# Side-chain swaps in a minibinder for a Fusobacterium YopX domain protein

The target was a YopX protein domain-containing protein from Fusobacterium.

Target sequence, possibly a single domain: MKFKLWYYKSIDNKFYKEGEIVRACSSINNTNNEGLIVCYISDINNFESNLNEICEELEKTEDSGLDGQVWGADFLKDKVHIFWSYDPNNEEGKAEISRKEMLKLMKKWIEFRKKKILKIMKNMKK

Starting binder sequence: MKIKYIDIYDEDEKKTGIAEIKIYESEDGTIAIVKIPDDEGIEIFLIELRNGIITVYEVDIKTGELTELNNFNYIYYQYPILKAVIAYIT

The predicted pose of the binder on its target:
Amino acid sequence: MKFKLWYYKSIDNKFYKEGEIVRACSSINNTNNEGLIVCYISDINNFESNLNEICEELEKTEDSGLDGQVWGADFLKDKVHIFWSYDPNNEEGKAEISRKEMLKLMKKWIEFRKKKILKIMKNMKK
Amino acid sequence: MKIKYIDIYDEDEKKTGIAEIKIYESEDGTIAIVKIPDDEGIEIFLIELRNGIITVYEVDIKTGELTELNNFNYIYYQYPILKAVIAYIT
Repeated sequence: MKFKLWYYKSIDNKFYKEGEIVRACSSINNTNNEGLIVCYISDINNFESNLNEICEELEKTEDSGLDGQVWGADFLKDKVHIFWSYDPNNEEGKAEISRKEMLKLMKKWIEFRKKKILKIMKNMKK
Repeated sequence: MKIKYIDIYDEDEKKTGIAEIKIYESEDGTIAIVKIPDDEGIEIFLIELRNGIITVYEVDIKTGELTELNNFNYIYYQYPILKAVIAYIT
């Protein structure tokens, strides 16, 4: 599975001002599994407490989990199982990634978010 | 017709492309044609706003064939530029 971290300078809209830097994570291969993982990451990203906890929970050896608003995840021995919280048995909402890969991806995303200097530098370069 | 551009950068702050957005407004509604560059070429999307309803299509670059994308959570998270265009035209 392959993901990319990137950003764009937005057009003016109800969410962002013209030229505002918006960070994103997207799948490279556009598989349904990768798309659901991106959805889960985006959901977790909506809450700072989740970002502070997710790497600690993934690093543990015991089973655990962390739910966003719409997508939930079970952290099992070697796997992360992603599902729709409102319909967890629906196969269309299920995704899977290794626990190691998920930890690596979340660390990269969190470090990318912490590059506040990137946003400040881009705004100062107007 | 309006044309908008969105600068695209990789995680190392290197500019990797420019998305082009062409917006056509009429009495019957609004159409946005969005060209997004990636490593393998250009992805083309057609967004239609008609009677308050947004419809999103992926456009086959070779044939012009339209394939409807109907999962808006996926569209917004996988293609955040499309979210920005939808927000602009609505």

All structures and binding effects described here were predicted by computation, not measured in a laboratory.

## The second helix, the strands and the adjoining loop

The first variant swapped Tyr88 to His in the binder's second helix, where the tyrosine rested against target Ile11. With this swap, engagement with the target was predicted to be preserved. Histidine kept that contact and added a hydrogen bond to the backbone of target Asp12, without evident benefit. The starting design remained the running best.

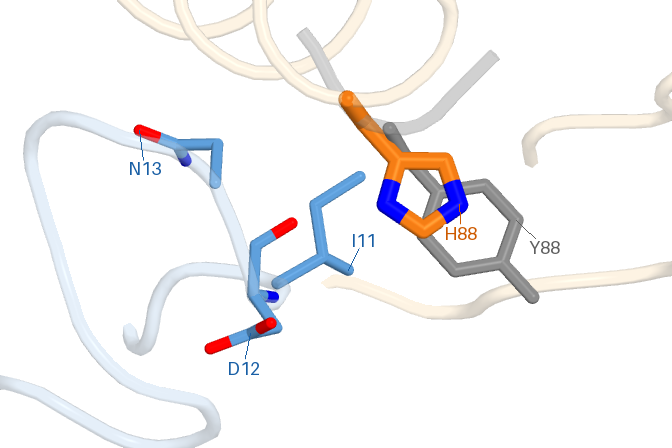
Tyr88 to His, with the old side chain gray, the new one orange, and target Ile11, Asp12 and Asn13 blue. Here and below, any dashes link polar atoms that lie close in one sampled model; only those that persist from model to model count as bonds in the text.

Binder loop residue Glu11 made a backbone hydrogen bond with target Leu5 and lay against target Leu5 and Phe112. Swapping Glu11 to Asp was flagged as a possible no-op for predicted affinity. The shorter acid kept these contacts and added a backbone bond to target Lys115, so the extra length seemed dispensable.

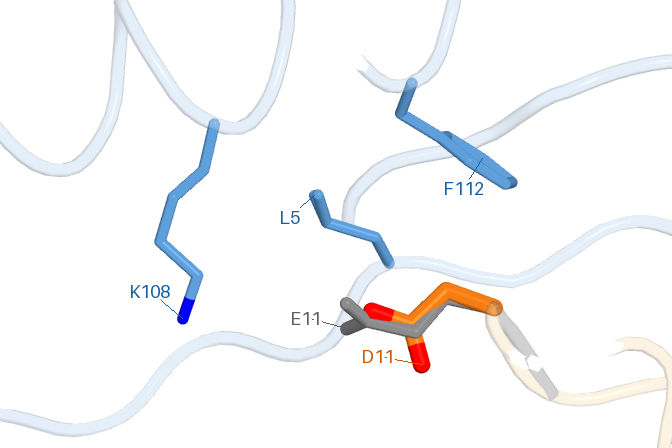
Glu11 to Asp beside target Leu5, Lys108 and Phe112.

Next came Ile6 to Glu together with Glu11 to Val. Ile6, on the binder's first strand, touched target Tyr8 and Ile11, while Glu11 met target Leu5 and Phe112. Of the two designs, the better predicted binder was the running best, by far. The variant could not be placed reliably on the target. A charge on a hydrophobic patch was a plausible cause, but neither swap was tested alone.

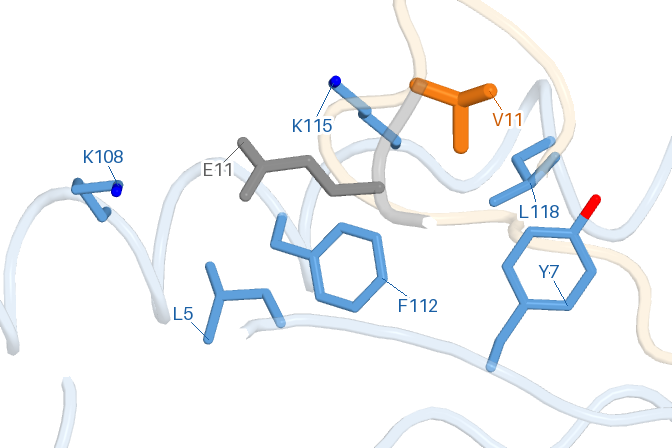
Glu11 to Val, laid onto the earlier design's pose, near target Leu5, Phe112 and Lys115.

Another pair was Asp7 to Trp and Ile21 to Tyr. Asp7 bonded backbone to backbone with target Lys9, and Ile21, on the second strand, grazed target Ile11. Upon these swaps, the complex was predicted to form far less readily. The backbone bond survived and Tyr21 packed against target Ile11, so the contacts did not explain the loss.

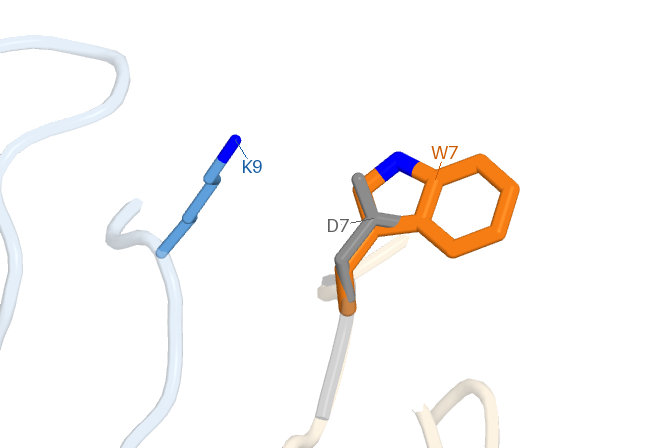
Asp7 to Trp beside target Lys9.

The same backbone partner of target Lys9 was then swapped alone, Asp7 to Glu. Against the running best, predicted binding was about equivalent. Glutamate kept the backbone bond and formed a salt bridge with that lysine. Such bridges often gain little when water competes for both charges, which may have applied here.

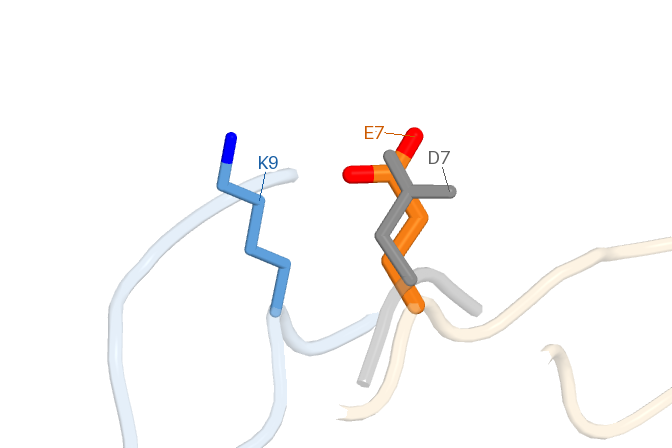
Asp7 to Glu beside target Lys9.

## The helices and the first strand

In the binder's first helix, Gln78 hydrogen-bonded to target Ser26, Ser27 and Asn30. Swapping Gln78 to Lys seemed to help predicted binding, and this variant became the running best. Lysine gave up those bonds and settled against target Gly35. Elsewhere, binder Lys4, Tyr9 and Asn73 gained contacts with target Ile11, Ile120 and Val70, respectively. Releasing the glutamine's bonds may have let the whole binder sit better.

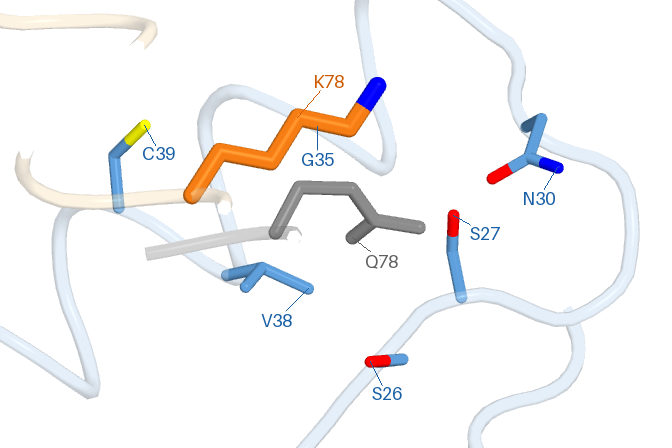
Gln78 to Lys among target Ser26, Ser27, Asn30 and Gly35.

Lys83, in the binder's second helix, leaned on target Phe15. If the binder took on Lys83 to Ile, its engagement was expected to be impaired. Isoleucine found no lasting contact, and the first helix lost touch with target Gly35. Lysine's long hydrocarbon stem probably reached a ring that the shorter, branched side chain could not.

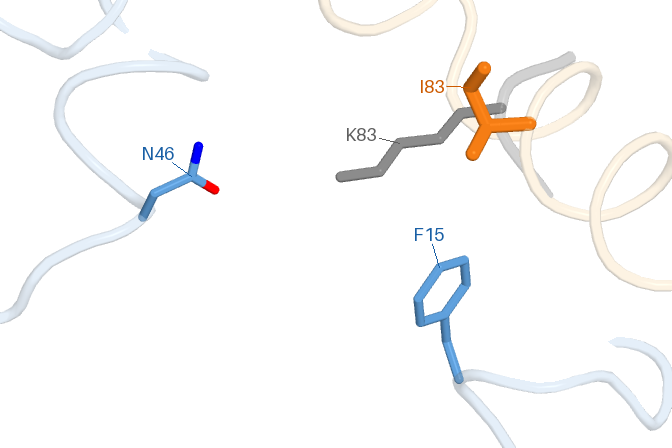
Lys83 to Ile near target Phe15 and Asn46.

Ile6 to Leu reshaped the strand residue lying against target Tyr8 and Ile11. The prediction flagged little change in affinity. Leucine kept only the tyrosine contact, but binder Ile21 now met target Ile11, perhaps compensating.

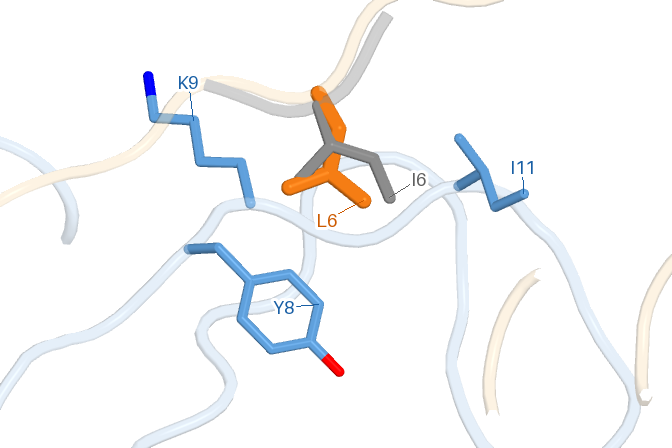
Ile6 to Leu beside target Tyr8, Lys9 and Ile11.

Tyr74 to Ala replaced a first-helix ring that covered target Gly35, Leu36 and Cys39. Between this variant and the running best, the prediction favored the running best. Alanine only brushed target Cys39 and Trp71, suggesting that a methyl group was too small to cover this stretch of target helix.

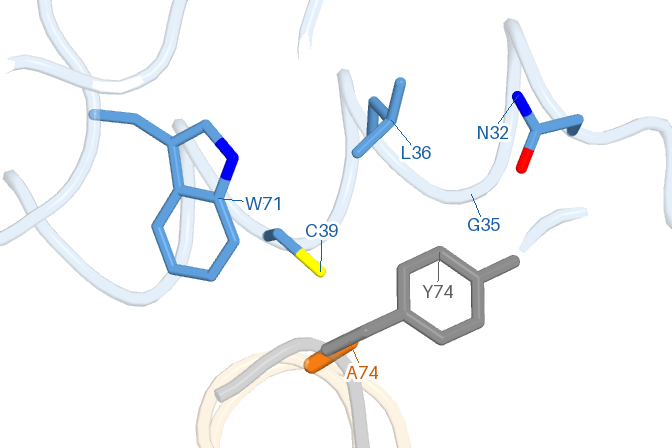
Tyr74 to Ala facing target Gly35, Leu36, Cys39 and Trp71.

One turn along, binder Tyr77 touched target Cys39, Ser42, Asp43 and Val70, and its backbone bonded to the serine. Upon swapping Tyr77 to His, the modelled complex formed about as readily. Histidine traded target Val70 for Trp71, kept the other neighbors and hydrogen-bonded to target Ser42. A smaller polar ring apparently did much the same job.

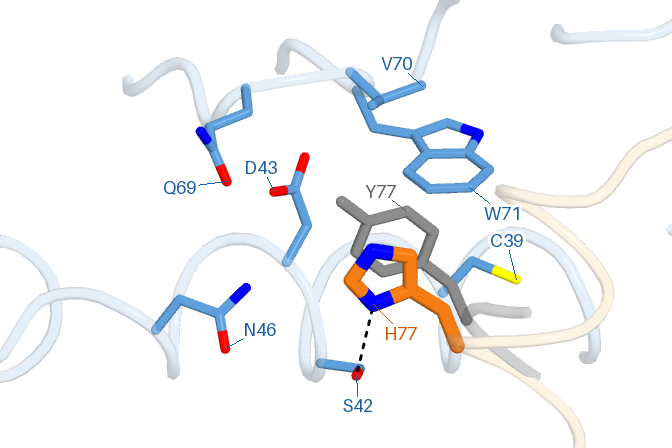
Tyr77 to His among target Cys39, Ser42, Asp43, Val70 and Trp71.

Ala84 to Thr enlarged a second-helix residue that lightly touched target Ser10, Ile11 and Asn13. Compared with the running best, computed binding was roughly equivalent. Threonine hydrogen-bonded to target Tyr8 and packed against target Ile11. There seemed to be room for a small addition, though little reward.

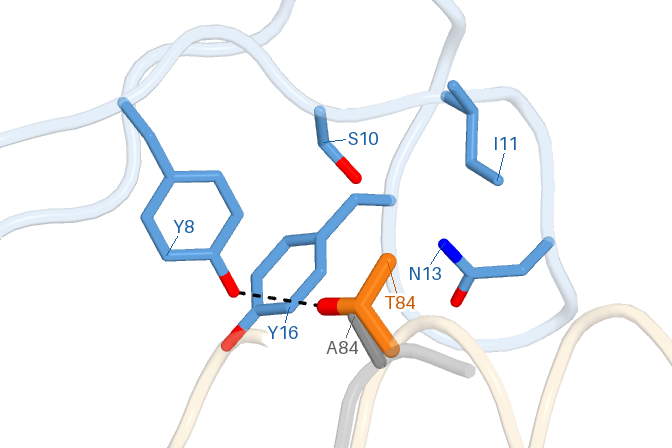
Ala84 to Thr near target Tyr8, Ser10, Ile11 and Asn13.

Tyr77 to Val was paired with Pro80 to Leu. The tyrosine spanned target Cys39, Ser42, Asp43 and Val70, while the proline, opening the second helix, sat against target Trp6 and Tyr8. The combination seemed to hurt predicted binding badly. Val77 reached only target Val38 and Cys39, and Leu80 exchanged target Trp6 for Ala24. Losing either the ring's coverage or proline's rigidity could have been responsible.

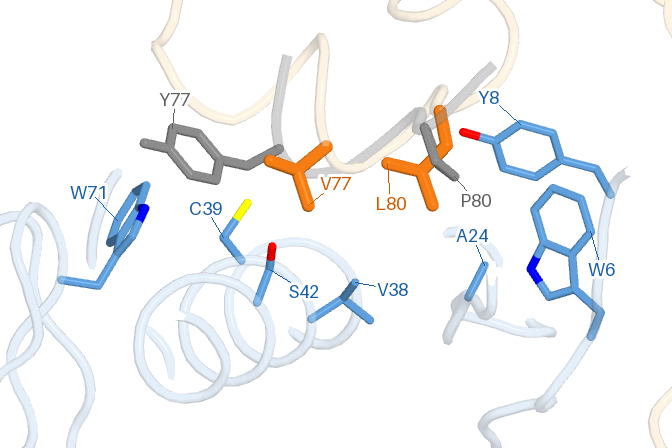
Tyr77 to Val and Pro80 to Leu with target Trp6, Tyr8, Ala24, Val38, Cys39 and Ser42.

Ile6 to Tyr came with Ala87 to Leu. Ile6 touched target Tyr8 and Ile11, and Ala87, in the second helix, touched target Asn13 and Phe15. With both swaps, engagement was expected to be severely impaired. Tyr6 retained only target Tyr8, Leu87 retained only target Phe15, and binder Lys83 lost its contact with that phenylalanine. Extra bulk at either site may have disturbed a close fit.

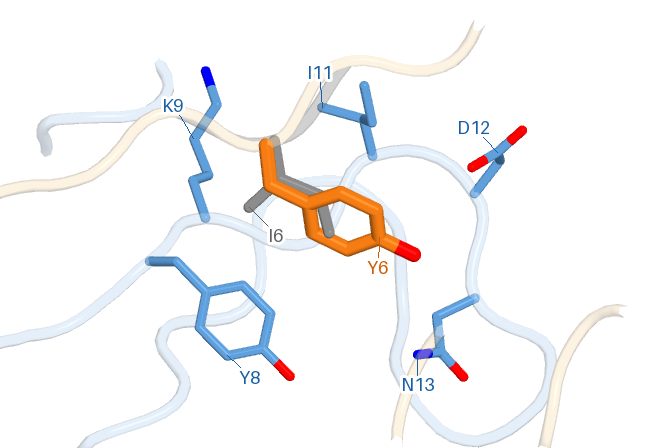
Ile6 to Tyr beside target Tyr8, Ile11 and Asn13.

## The end of the first strand and its loop

Asp10 to Leu altered a binder loop residue that only skimmed target Leu5, Trp6 and Tyr7. It was flagged for a possible large loss of predicted affinity. No dependable bound arrangement emerged. Aspartate often stabilizes turns, so it may have shaped this loop despite contributing little direct contact.

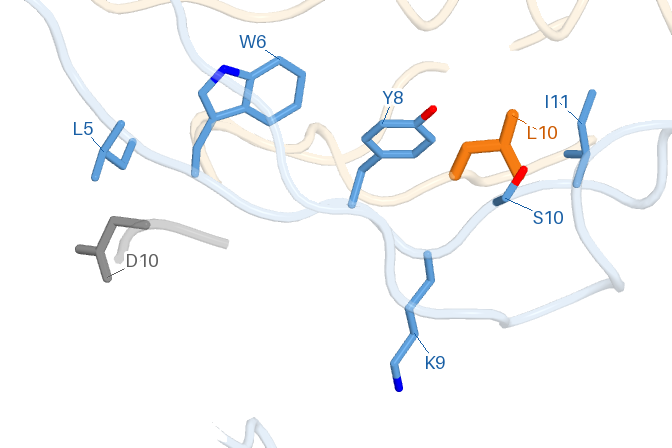
Asp10 to Leu, laid onto the earlier design's pose, near target Leu5, Trp6 and Tyr8.

Tyr9 to Phe and Glu13 to Gln were made together. Tyr9 paired its backbone with target Tyr7 and touched target Tyr7, Lys9 and Ile120. Glu13 lay against target Tyr7, Ile117, Lys119 and Ile120, bonding to the last one's backbone. The better predicted binder was the variant, which became the running best, with Lys78 retained.

Phe9 kept the strand pairing and reached target Met121 and Met124. Gln13 hydrogen-bonded to target Tyr7 and the backbones of target Lys116 and Leu118. A ring without a hydroxyl plausibly suited the methionines, and an amide can donate hydrogen bonds that a carboxylate cannot, but neither swap's contribution was isolated.

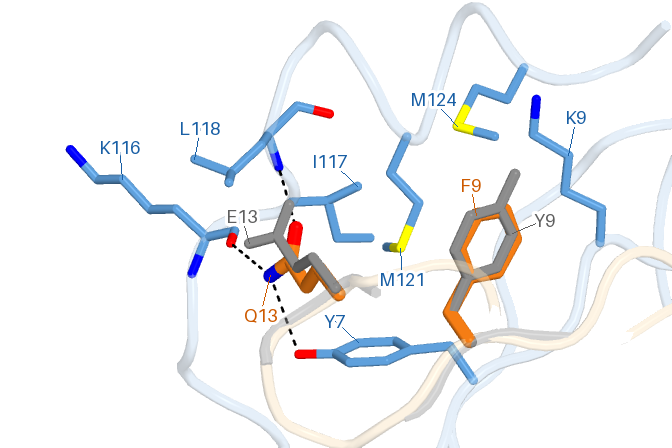
Tyr9 to Phe and Glu13 to Gln among target Tyr7, Lys116, Leu118, Met121 and Met124.

## Across the helical and strand contacts

Lys78 to Thr shortened the binder residue resting on target Gly35. Upon this swap, the complex was predicted to form about as readily. Threonine touched target Gly35 and Val38, suggesting that this position did not require lysine's positive charge.

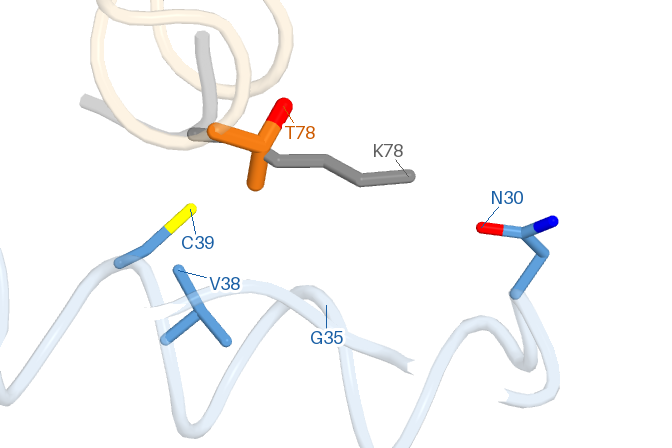
Lys78 to Thr near target Asn30, Gly35, Val38 and Cys39.

Phe9 to Met replaced the binder ring contacting target Tyr7, Lys9, Met121 and Met124. Against the running best, modelled binding was about equivalent. Methionine preserved the backbone pairing and contact with both target methionines, while trading target Lys9 for Tyr8. A flexible hydrophobic chain apparently served as well as a ring.

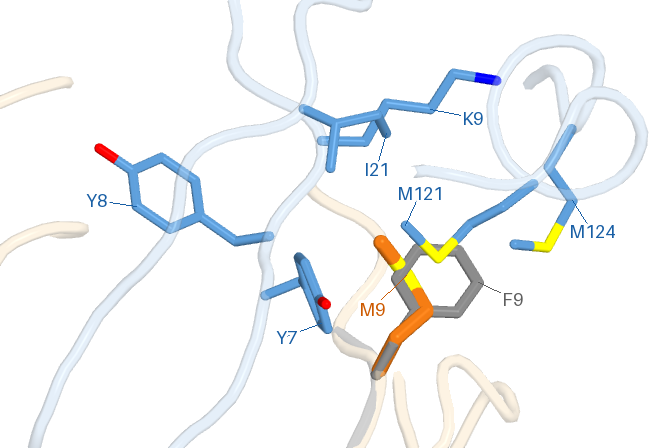
Phe9 to Met among target Tyr7, Tyr8, Lys9, Met121 and Met124.

Ala84 to His revisited the binder position grazing target Ser10, Ile11 and Asn13. The swap seemed to hurt predicted binding. Histidine hydrogen-bonded to target Tyr8 and Ser10 and touched target Tyr16, but binder Phe9 lost both target methionines and Gln13 lost its bond to target Tyr7. Being larger than threonine, histidine may have shifted the binder at the expense of distant contacts.

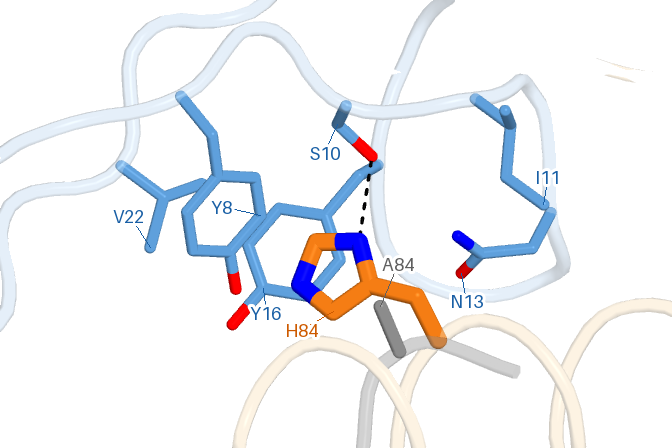
Ala84 to His near target Tyr8, Ser10 and Tyr16.

Glu11 to Val was combined with Tyr77 to Thr. Glu11 met target Leu5 and Phe112, and Tyr77 covered target Cys39, Ser42, Asp43 and Val70. If the binder took on both, its engagement was expected to be greatly impaired. Val11 kept its packing but lost the backbone bond to target Leu5, and Thr77 lay against target Gly35 and Val38 instead. Weaker strand pairing, the missing ring, or both could have accounted for the drop.

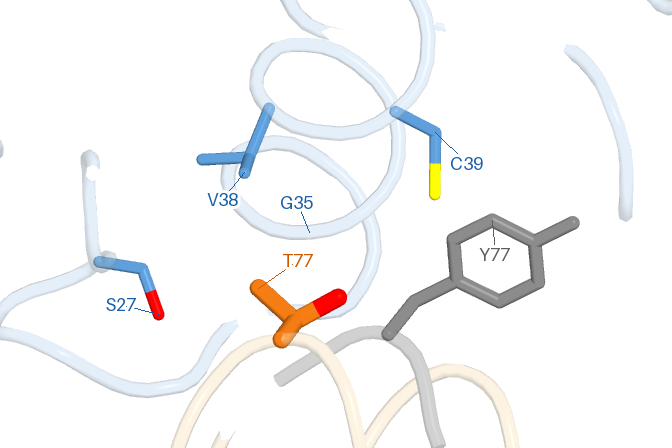
Tyr77 to Thr, with the old binder laid onto the new pose, near target Ser27, Gly35, Val38 and Cys39.

## The whole interface

The overall best design carried Gln78 to Lys, Tyr9 to Phe and Glu13 to Gln. It was predicted to bind far better than the starting design, with a confidently modelled interface.

Final binder sequence: MKIKYIDIFDEDQKKTGIAEIKIYESEDGTIAIVKIPDDEGIEIFLIELRNGIITVYEVDIKTGELTELNNFNYIYYKYPILKAVIAYIT

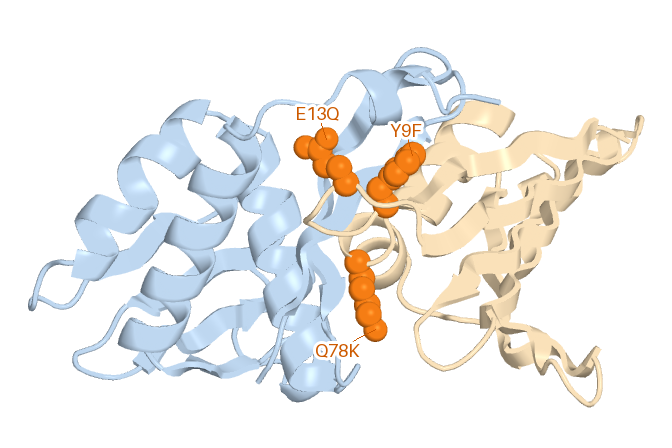
The final complex, with the target pale blue, the binder pale orange and side chains that differ from the start as orange spheres.

The predictions favored a binder that paired the backbones of positions 7, 9 and 11 with target Lys9, Tyr7 and Leu5. Along this edge, they favored Ile or Leu at 6, accepted either acid at 7 and 11, and preferred Asp to Leu at 10. Hydrophobic Phe or Met at 9, together with Gln at 13, suited target Tyr7 and the target's stretch from Lys116 to Met124.

On the binder's helices, the predictions favored a broad side chain such as Tyr at 74 and a polar ring, Tyr or His, at 77, both facing the helix around target Cys39. They also favored Lys or Thr at 78, the long reach of Lys83 toward target Phe15, and small Ala or Thr at 84. Binder Pro80 and Ile81 covered target Trp6 and Tyr8 in the best design.

The predictions argued against Ala at 74, Ile at 83, His at 84 and especially Leu at 10. Other warnings came only from paired swaps, so individual blame stayed uncertain: charge or bulk at 6, large rings at 7 and 21, Val at 11, short branched residues at 77, and Leu at 80 or 87. An added hydrogen bond or salt bridge was often not enough to improve predicted binding, which seemed to depend on the strand, loop and helices all fitting at once.